# Fitting an antibody Fv to a bacterial ribosome silencing factor

The site on this bacterial ribosome silencing factor posed a mixed chemical problem: aromatic and aliphatic side chains lay beside a loop rich in glutamate. A binder had to cover the greasy surface while leaving nearby charges with water or a polar partner. All structures and outcomes here were computed, so each effect on binding is a prediction.

Target sequence: MGCKEYKSIKMTKTTNPKKISLMLVEELAEEVKLINVEKKITWTKNFIIATAQNKTHLRTLRESTKIWLKKNGLEGINPEGSEAESEWSLLDLGDTIIHLMTPAARDYWDIDGLVEECLIVYES

Starting Fv: VH: QVQLVQSGAEVKKPGSSVKVSCKASGGISSYGSISWVRQAPGQGLEWMGGILLFLGIANYAQKFQGRVTITADESSAYMELSSLRSEDTAVYYCATDEDDSTLFNMDYWGQGTLVTVSS VL: DIQMTQSPSTLSASVGDRVTITCRASQNIYDYLAWYQQKPGKAPNLLIYKASTLFTGVPSRFSGSGSGTEFTLTISSLQPDDLATYYCQQNFSRDTFGQGTKVEVK

Modelled complex:
Amino acid sequence: MGCKEYKSIKMTKTTNPKKISLMLVEELAEEVKLINVEKKITWTKNFIIATAQNKTHLRTLRESTKIWLKKNGLEGINPEGSEAESEWSLLDLGDTIIHLMTPAARDYWDIDGLVEECLIVYES
Amino acid sequence: QVQLVQSGAEVKKPGSSVKVSCKASGGISSYGSISWVRQAPGQGLEWMGGILLFLGIANYAQKFQGRVTITADESSAYMELSSLRSEDTAVYYCATDEDDSTLFNMDYWGQGTLVTVSS
Amino acid sequence: DIQMTQSPSTLSASVGDRVTITCRASQNIYDYLAWYQQKPGKAPNLLIYKASTLFTGVPSRFSGSGSGTEFTLTISSLQPDDLATYYCQQNFSRDTFGQGTKVEVK
């Protein structure tokens, strides 16, 4: 119920979520998972869940992801989510939602549990 | 700015259920969460659980697992507590973390809802 | 669940005194610790989050410190408006509150 009004898809083109996941690993994100969530979530196809080491690293990962999107021809994406001082940043790419989280945010809400029945496409 | 308005006081019999609502004036961020905290007369604060709005994920204190259900719609959150006992008599608060600097703190609180459980 | 232990349970102090309340966690919670103030008949108010960051509008006489398992709330010069019960809360995993510290006039 709480996800019913989540933002509609802004972009329908390919995002190549495996490459995004690998970029996050290169930027030192931890416990990176790419998950096909179609079994549980009706409004998107993939979650990428990644742990930032702390809040400062989360901000860096968010900025690095935005830069990566521009370099890979995805300048038109304006991801929704808290931009400042957040423990959990969402980047909505349409077919893929990126969850950048501090360890506390990832454990507190247990997003991994939400999608545990779903297909893990890549795991660091 | 954000005001949380809760449903009115309730008197319930043991074994029944209660559902308390919490409505946010001005809306709640899709990244926000609503927590439920209770306080028995003369006692301290006790966290019951919370819900992350954009995914609908609820997390519950171990003590209440199995008896509490927390849900939400576009403007309101709900806490339902089943199998009521006299020790569930308390003021029940909802609280939100609408400040964009945290997902875990309770920066705005509702006025509280007294639930009395007696025969 | 993570246990939070506050001390003291009750504290008597005079206006102008420096007041210190401590909070201990049963395991490492890093800096995921908040402090709340509650006056009788009212909902709690957030004072400090992330162990040491003052919430908007909170007077500068309030300060928080600590990390890991040991945390302190300090009121540098107690004012009449500060007579209340204070709670610490960990928000690292499945929130838990300390039992509270009532601050009374000596």
């Amino acid at each position: 119920m709480g996800c019913k009004e989540y933002k509609s898809i802004k972009m329908t083109k390919t995002t190549n979520p495996k490459k995004i996941s690998l970029m996050l690993v290169e930027e030192l994100a931890e416990e990176v998972k790419l998950i096909n969530v179609e079994k549980k979530i009706t409004w998107t196809k993939n979650f990428i869940i990644a742990t930032a080491q702390n809040k400062t690293h989360l901000r860096t990962l968010r900025e690095s992801t935005k830069i990566w999107l521009k370099k890979n021809g995805l300048e038109g994406i304006n991801p929704e989510g808290s931009e400042a001082e957040s423990e959990w940043s969402l980047l909505d790419l349409g077919d893929t939602i990126i969850h950048l989280m501090t360890p506390a945010a990832r454990d507190y809400w247990d997003i991994d549990g939400l999608v545990e029945e779903c297909l893990i496409v890549y795991e660091s | 700015q954000v005001q949380l308005v809760q449903s009115g006081a309730e008197v319930k019999k043991p074994g029944s259920s209660v559902k308390v609502s919490c409505k946010a004036s001005g809306g709640i961020s899709s990244y926000g969460s609503i927590s439920w905290v209770r306080q028995a007369p003369g006692q301290g604060l006790e966290w019951m659980g919370g819900i992350l709005l954009f995914l609908g994920i609820a997390n519950y204190a171990q003590k209440f697992q199995g008896r509490v259900t927390i849900t939400a719609d576009e403007s309101s959150a709900y806490m339902e507590l089943s199998s009521l006992r006299s020790e569930d008599t308390a003021v029940y608060y909802c609280a939100t973390d609408e400040d964009d600097s945290t997902l875990f703190n309770m920066d705005y609180w509702g006025q509280g809802t007294l639930v009395t459980v007696s025969s | 669940d993570i246990q939070m232990t506050q001390s003291p349970s009750t504290l008597s102090a005079s206006v102008g005194d420096r007041v210190t309340i401590t909070c201990r966690a049963s395991q490492n919670i890093y800096d995921y610790l908040a402090w709340y103030q509650q006056k009788p008949g009212k909902a709690p108010n957030l004072l400090i989050y992330k162990a040491s960051t003052l919430f908007t509008g909170v007077p500068s006489r309030f300060s928080g410190s600590g990390s890991g398992t040991e945390f302190t709330l300090t009121i540098s010069s107690l004012q009449p408006d500060d007579l209340a019960t204070y709670y610490c809360q960990q928000n690292f995993s499945r929130d838990t509150f300390g039992q509270g510290t009532k601050v009374e006039v000596k």

HC and LC mark the binder's heavy and light chains, and residues without either label belong to the target. Numbering is sequential along each chain. Each candidate was built from the reference, the best design up to that point, and compared with it.

## 1. HC L52D and HC G56D

Applied to the starting Fv, HC L52D and HC G56D were predicted to be detrimental to binding. HC L52 had rested against W88 and W109, while HC G56 had no steady partner. The candidate could not be placed reliably on the target. Burying a carboxylate against two tryptophans was a plausible cost, although neither swap was tested alone.

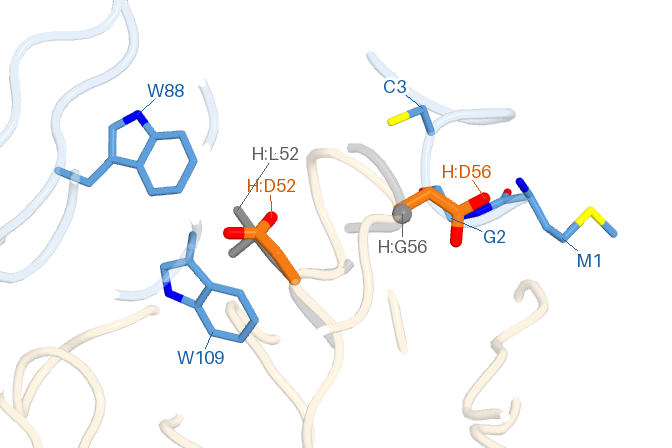
HC L52D and HC G56D overlaid on the earlier pose near target W88 and W109, with old side chains gray, new ones orange and target residues blue. Only one of the repeated predictions is pictured each time, with dashes for its possible hydrogen bonds; the discussion ignores those that don't recur across predictions.

## 2. HC I51L, HC L52I and HC L53Y

Given HC I51L, HC L52I and HC L53Y, predicted binding dropped. Of the three original residues, only HC L52 had made substantial contact; HC I51 merely grazed W109. Isoleucine branches closer to the backbone than leucine and may have fitted the tryptophans less well, but no dependable pose was available to confirm this.

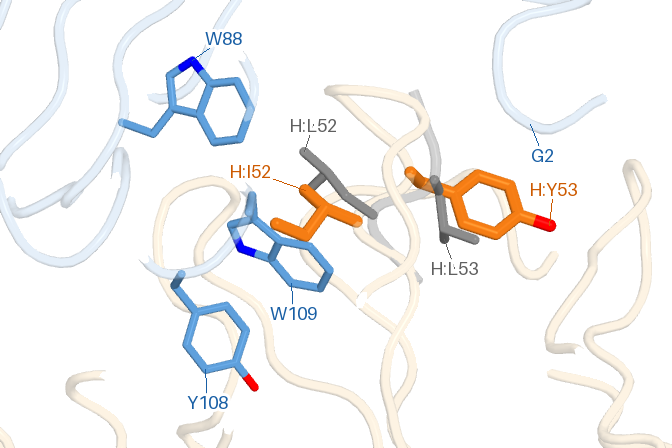
HC L52I and HC L53Y overlaid on the earlier pose, with target G2, W88, Y108 and W109.

## 3. HC G56A and LC F92V

With HC G56A and LC F92V, the modelled complex weakened. LC F92 had lain against A104, which a shorter valine might not reach. Alternatively, the loop may have needed glycine's backbone freedom at HC 56, since both replacements there came in poorer candidates. The new pose was too uncertain to decide.

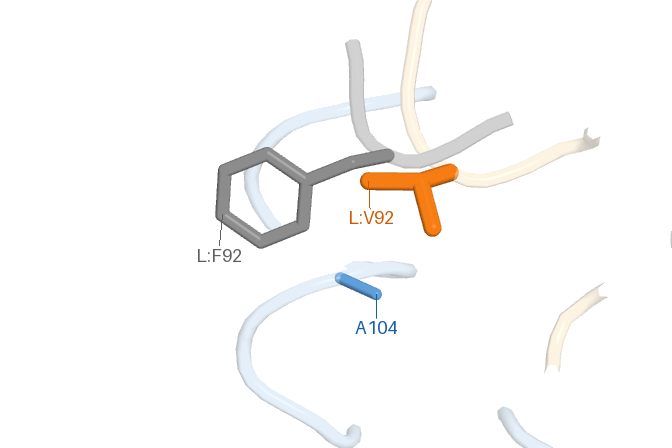
LC F92V beside target A104.

## 4. HC G50V and LC Y32F

For HC G50V with LC Y32F, the predicted binding outlook was negative. HC G50 had brushed W109, and LC Y32 had hydrogen-bonded to E87 while touching both E87 and A104. Valine added bulk where there may have been little room, and phenylalanine removed a hydroxyl. Without a trustworthy pose, neither could be assigned the loss.

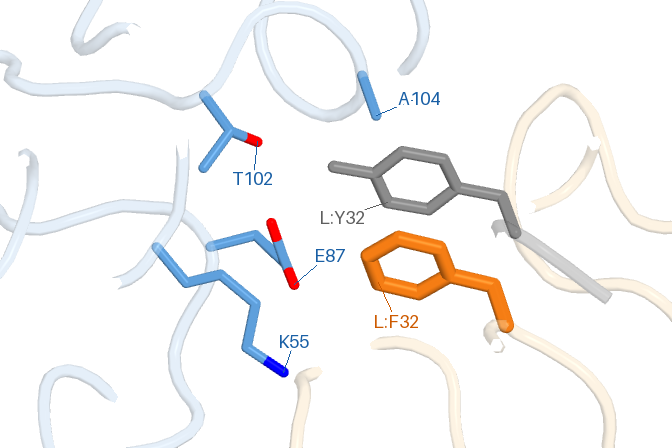
LC Y32F with target K55, E87 and A104.

## 5. HC F104E, LC Y32F and LC S93R

The swaps HC F104E, LC Y32F and LC S93R reduced predicted affinity. HC F104 had spanned E87, A104, A105 and Y108, while LC Y32 and LC S93 had hydrogen-bonded to E87 and D107, respectively. The new contacts were unresolved, but trading a broad ring for a negative charge beside E87 was a likely liability.

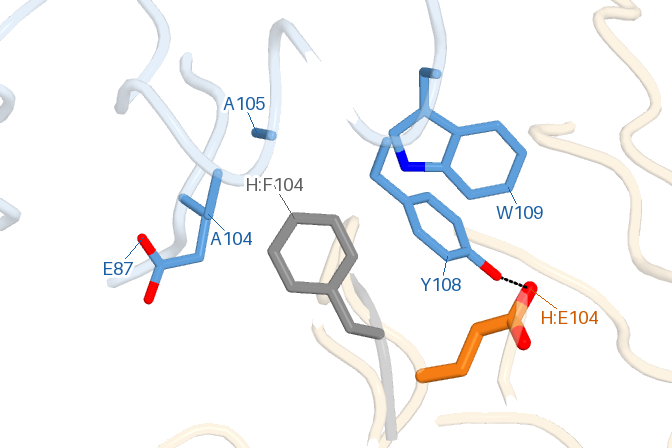
HC F104E among target E87, A104, A105 and Y108.

## 6. HC S35I and HC I51V

Together, HC S35I and HC I51V were predicted to harm binding. The original residues had only skimmed Y108 and W109, respectively, and the candidate had no reliable pose, so contacts did not explain the result. The starting Fv remained the reference.

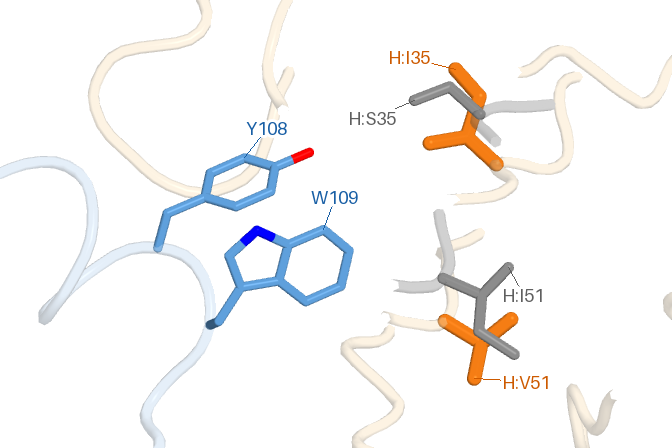
HC I51V and HC S35I near target Y108 and W109.

## 7. HC S33T, HC D99E and HC D100L

Given HC S33T, HC D99E and HC D100L, predicted binding rose. HC D100 had hovered at the edge of S82, E85 and S86, whereas leucine settled against W88. HC T33 kept serine's contact with W109, and HC 99 still had no steady partner.

Exchanging an acid near an acidic loop for nonpolar contact with tryptophan was the likeliest benefit, though it was not isolated. The gain came despite lost contacts between HC Y31 and G81 and between HC F104 and A104, and a lost hydrogen bond from LC S93 to D107. All three swaps entered the reference.

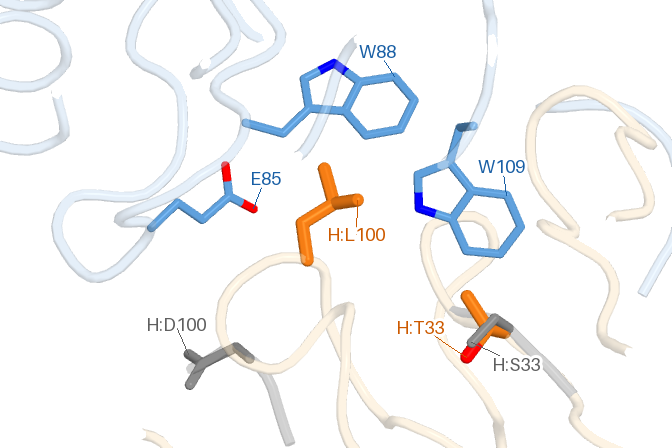
HC D100L and HC S33T with target E85, W88 and W109, the old binder overlaid on the new pose.

## 8. HC G50L, HC F54Y and LC R94D

Owing to HC G50L, HC F54Y and LC R94D, the modelled complex weakened sharply. HC F54 had contacted K4, W43 and L90, while HC G50 and LC R94 had lightly touched W109 and Y108, respectively. No credible pose emerged. Crowding at HC 50 would also fit candidate 4, but a buried hydroxyl or the charge reversal could have contributed. The reference was unchanged.

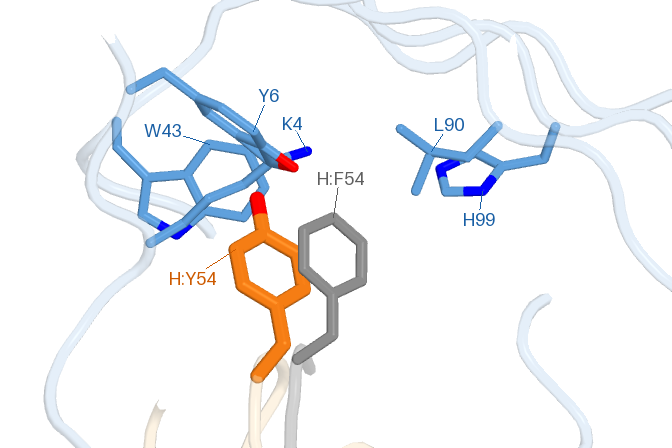
HC F54Y overlaid on the earlier pose, with target K4, Y6, W43, L90 and H99.

## 9. HC E99N and LC N91G

For HC E99N with LC N91G, the predicted binding outlook was positive. Asparagine just reached E83, where glutamate had made no steady contact, and LC 91 grazed Y108 both before and after. These marginal contacts explained little. Less negative charge or a more accommodating light-chain loop might have helped. The pair was carried forward.

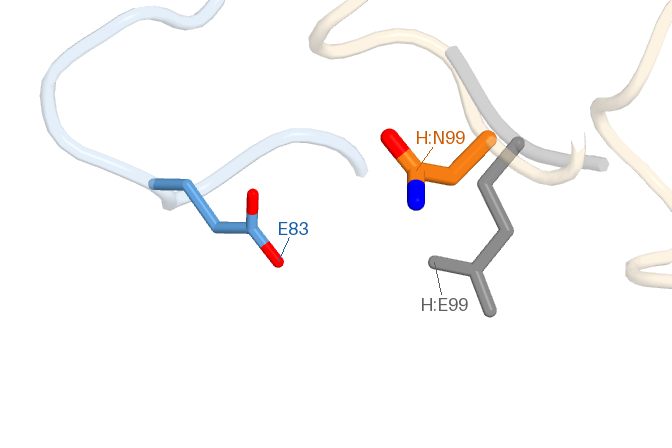
HC E99N near target E83.

## 10. HC S101G, LC Y32F and LC T53N

The swaps HC S101G, LC Y32F and LC T53N enhanced predicted affinity. HC S101 had hydrogen-bonded to E83 and leaned on E83 and S86; glycine instead made a backbone-to-backbone hydrogen bond with E87, perhaps because its flexibility let the loops meet. LC F32 gave up the hydrogen bond to E87 but stayed against E87 and A104. LC N53 gained contact with E85.

Elsewhere, HC F54 reached W88, HC L100 reached L90 and HC T102 reached E85, while HC E74 lost a backbone hydrogen bond with M1. The tyrosine hydroxyl was evidently dispensable here, which cast suspicion on the other swaps in candidates 4 and 5. This candidate became the reference.

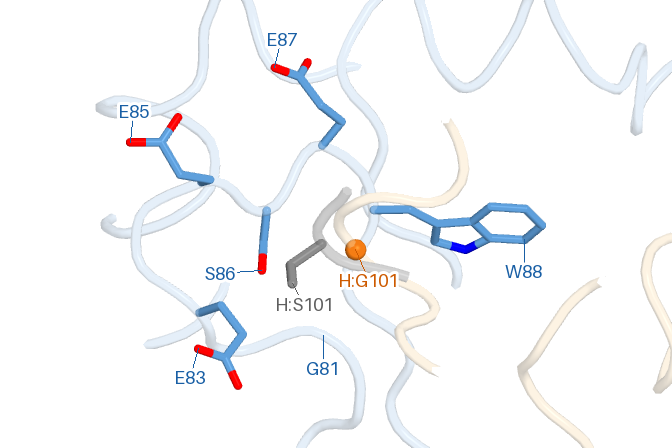
HC S101G with target E83, E85, S86, E87 and W88.

## 11. HC Y31M, HC I57F and HC T102K

Applied to this reference, HC Y31M, HC I57F and HC T102K were predicted to be strongly detrimental. Methionine lost tyrosine's contacts with E80 and L90, HC F57 kept L114 but lost W109, and HC K102 only brushed E83 and E85 where threonine had sat against E85. The HC G101 backbone bond also disappeared, as did LC D31's salt bridge with K55 and its unfavorable approach to E85. Lost packing at several points probably outweighed a new contact between HC F54 and Y6. The swaps were dropped.

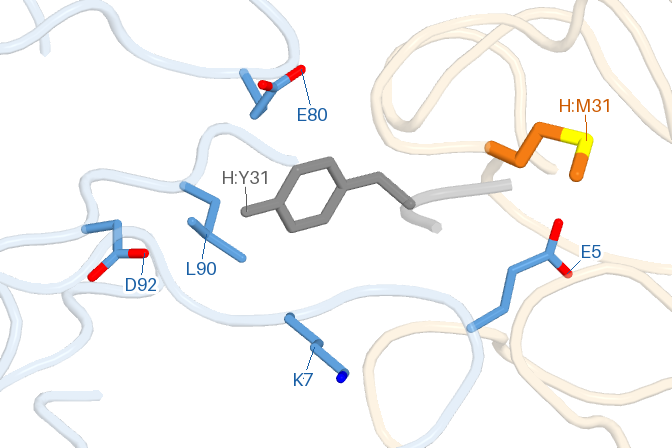
HC Y31M with target E80, L90 and D92.

## 12. HC N99T, LC G91R and LC D95G

Given HC N99T, LC G91R and LC D95G, predicted binding fell steeply. Glycine removed the hydrogen bond from LC D95 to Y108, while HC 99 and LC 91 lost their faint contacts with E83 and Y108. HC F104 left E87 and A105, and HC G101 exchanged its bond with E87 for one with S86, although HC E74 regained M1. The missing aspartate or the bulky arginine may have displaced the neighboring heavy-chain loop. The reference stood.

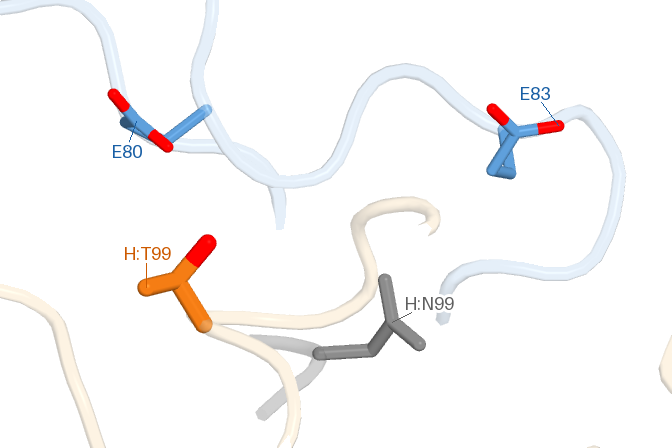
HC N99T near target E80 and E83.

## 13. HC N99E and HC N105R

With HC N99E and HC N105R, the modelled complex stayed about as strong as before. Glutamate brought a like charge close to E83, which the arginine also just reached. LC K50 gained a salt bridge with E85, while HC T102 lost contact with that residue. These effects may have cancelled, and neither swap was kept.

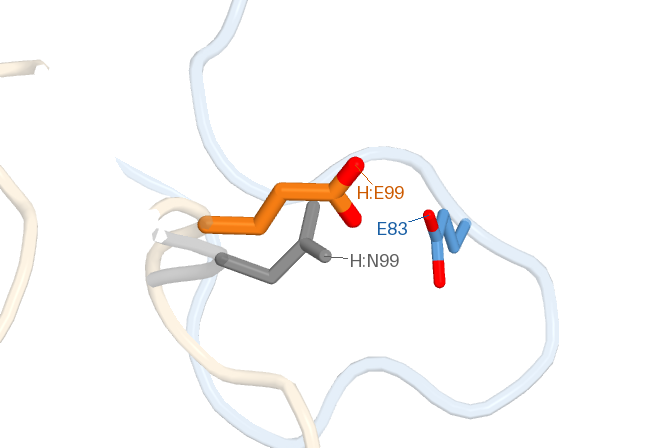
HC N99E beside target E83.

## 14. HC F54V and LC F32H

For HC F54V with LC F32H, the predicted binding outlook was negative. HC F54 had nestled among W43, W88, L90 and H99, whereas valine only skimmed K4 and W43. Histidine at LC 32 retained E87 but lost A104. Both changes reduced nonpolar contact, with the larger loss at HC 54 suggesting a need for the ring's reach. Neither was adopted.

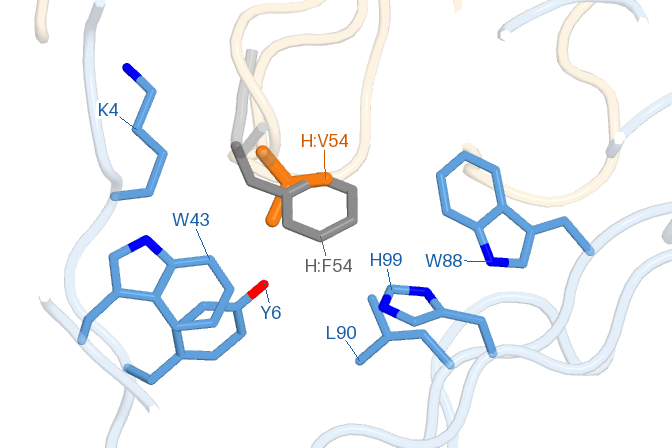
HC F54V with target K4, W43, W88, L90 and H99.

## 15. HC S30D, HC A58T and HC N105R

The swaps HC S30D, HC A58T and HC N105R were roughly neutral for predicted affinity. HC 30 lost a glancing contact with K4, HC 58 gained one with W109, and HC 105 remained without a steady partner. Their peripheral placement could explain the tolerance, although HC T102 lost E85 and HC F104 lost E87 and A105. The same HC F104 losses therefore seemed insufficient to explain candidate 12. The reference was retained.

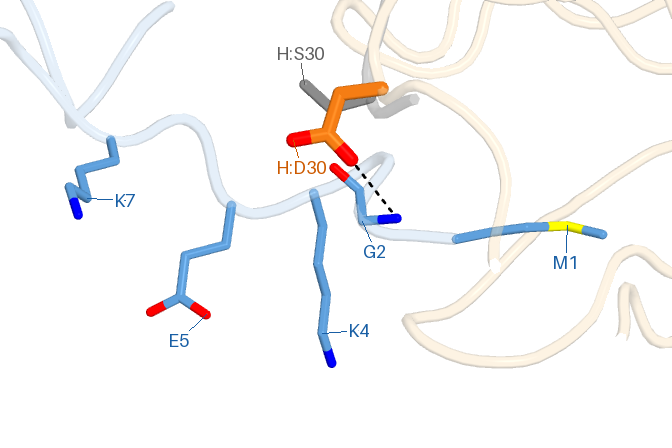
HC S30D near target K4, E5 and K7.

## 16. HC N99E and HC T102M

In combination, HC N99E and HC T102M were predicted to be about neutral for binding. Glutamate again approached E83, and methionine lay against E85 as threonine had. The longer side chain found no additional partner, consistent with the lack of gain. Neither swap was carried forward.

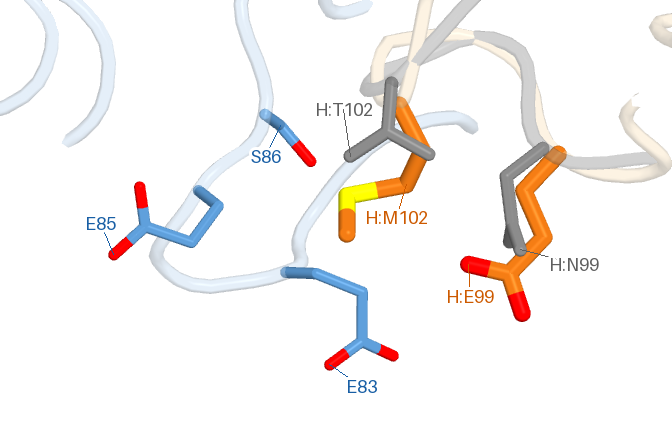
HC T102M and HC N99E with target E83, E85 and S86.

## 17. HC I57L, HC A58T and HC N99E

Given HC I57L, HC A58T and HC N99E, predicted binding stayed about level. Leucine preserved contact with W109 and L114 and added I111, while HC T58 brushed W109. HC E99 sat near E83, and HC T102 lost E85. Repeated tolerance of HC E99 suggested that charge removal might not have driven the gain in candidate 9. The reference stayed in place.

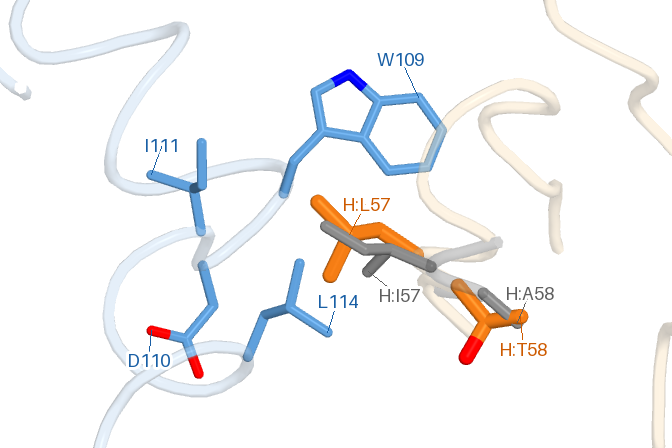
HC I57L and HC A58T with target W109, I111 and L114.

## The resulting design

Candidate 10 was the best overall, with predicted binding far better than the starting Fv's. Relative to the start, it carried HC S33T, HC D99N, HC D100L, HC S101G, LC Y32F, LC T53N and LC N91G, and its interface was modelled with confidence.

Final Fv: VH: QVQLVQSGAEVKKPGSSVKVSCKASGGISSYGTISWVRQAPGQGLEWMGGILLFLGIANYAQKFQGRVTITADESSAYMELSSLRSEDTAVYYCATDENLGTLFNMDYWGQGTLVTVSS VL: DIQMTQSPSTLSASVGDRVTITCRASQNIYDFLAWYQQKPGKAPNLLIYKASNLFTGVPSRFSGSGSGTEFTLTISSLQPDDLATYYCQQGFSRDTFGQGTKVEVK

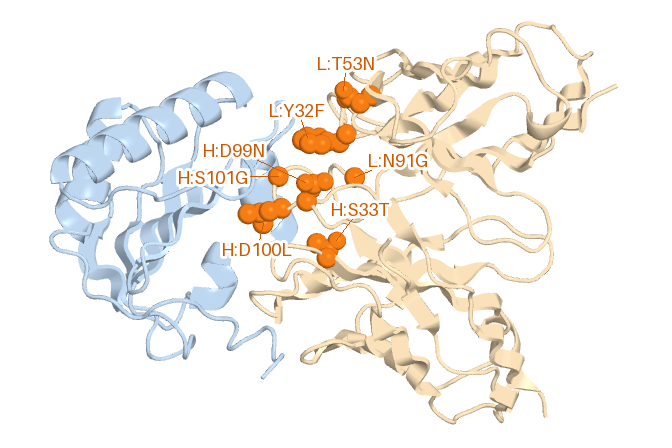
The whole final complex, with the target pale blue, the binder pale orange and side chains that differ from the start as orange spheres.

## What the predictions favored

The predictions favored nonpolar cover over W88, W109 and their neighbors. Leucines at HC 52, HC 55, HC 100 and HC 103 all met W88, and isoleucine or leucine at HC 57 bridged W109 and L114. Aromatic rings covered the surrounding surfaces: HC F54 at W43, L90 and H99, HC Y31 at E80 and L90, HC F104 at A105 and Y108, and LC F32 and LC F92 at A104.

At the acidic loop, the favored design paired the backbone of HC G101 with E87, which also formed a salt bridge with LC K50. LC D31 paired with K55, and HC N59 and LC D95 hydrogen-bonded to Y108. Adding positive charge near that loop brought no predicted gain in the combinations tried.

The poorer candidates argued against acids at HC 52 or HC 104, smaller side chains in place of the contacting rings, replacement of the glycines at HC 50, HC 56 or LC 91, and removal of LC D95. Because every candidate combined swaps, each of these preferences remained an inference.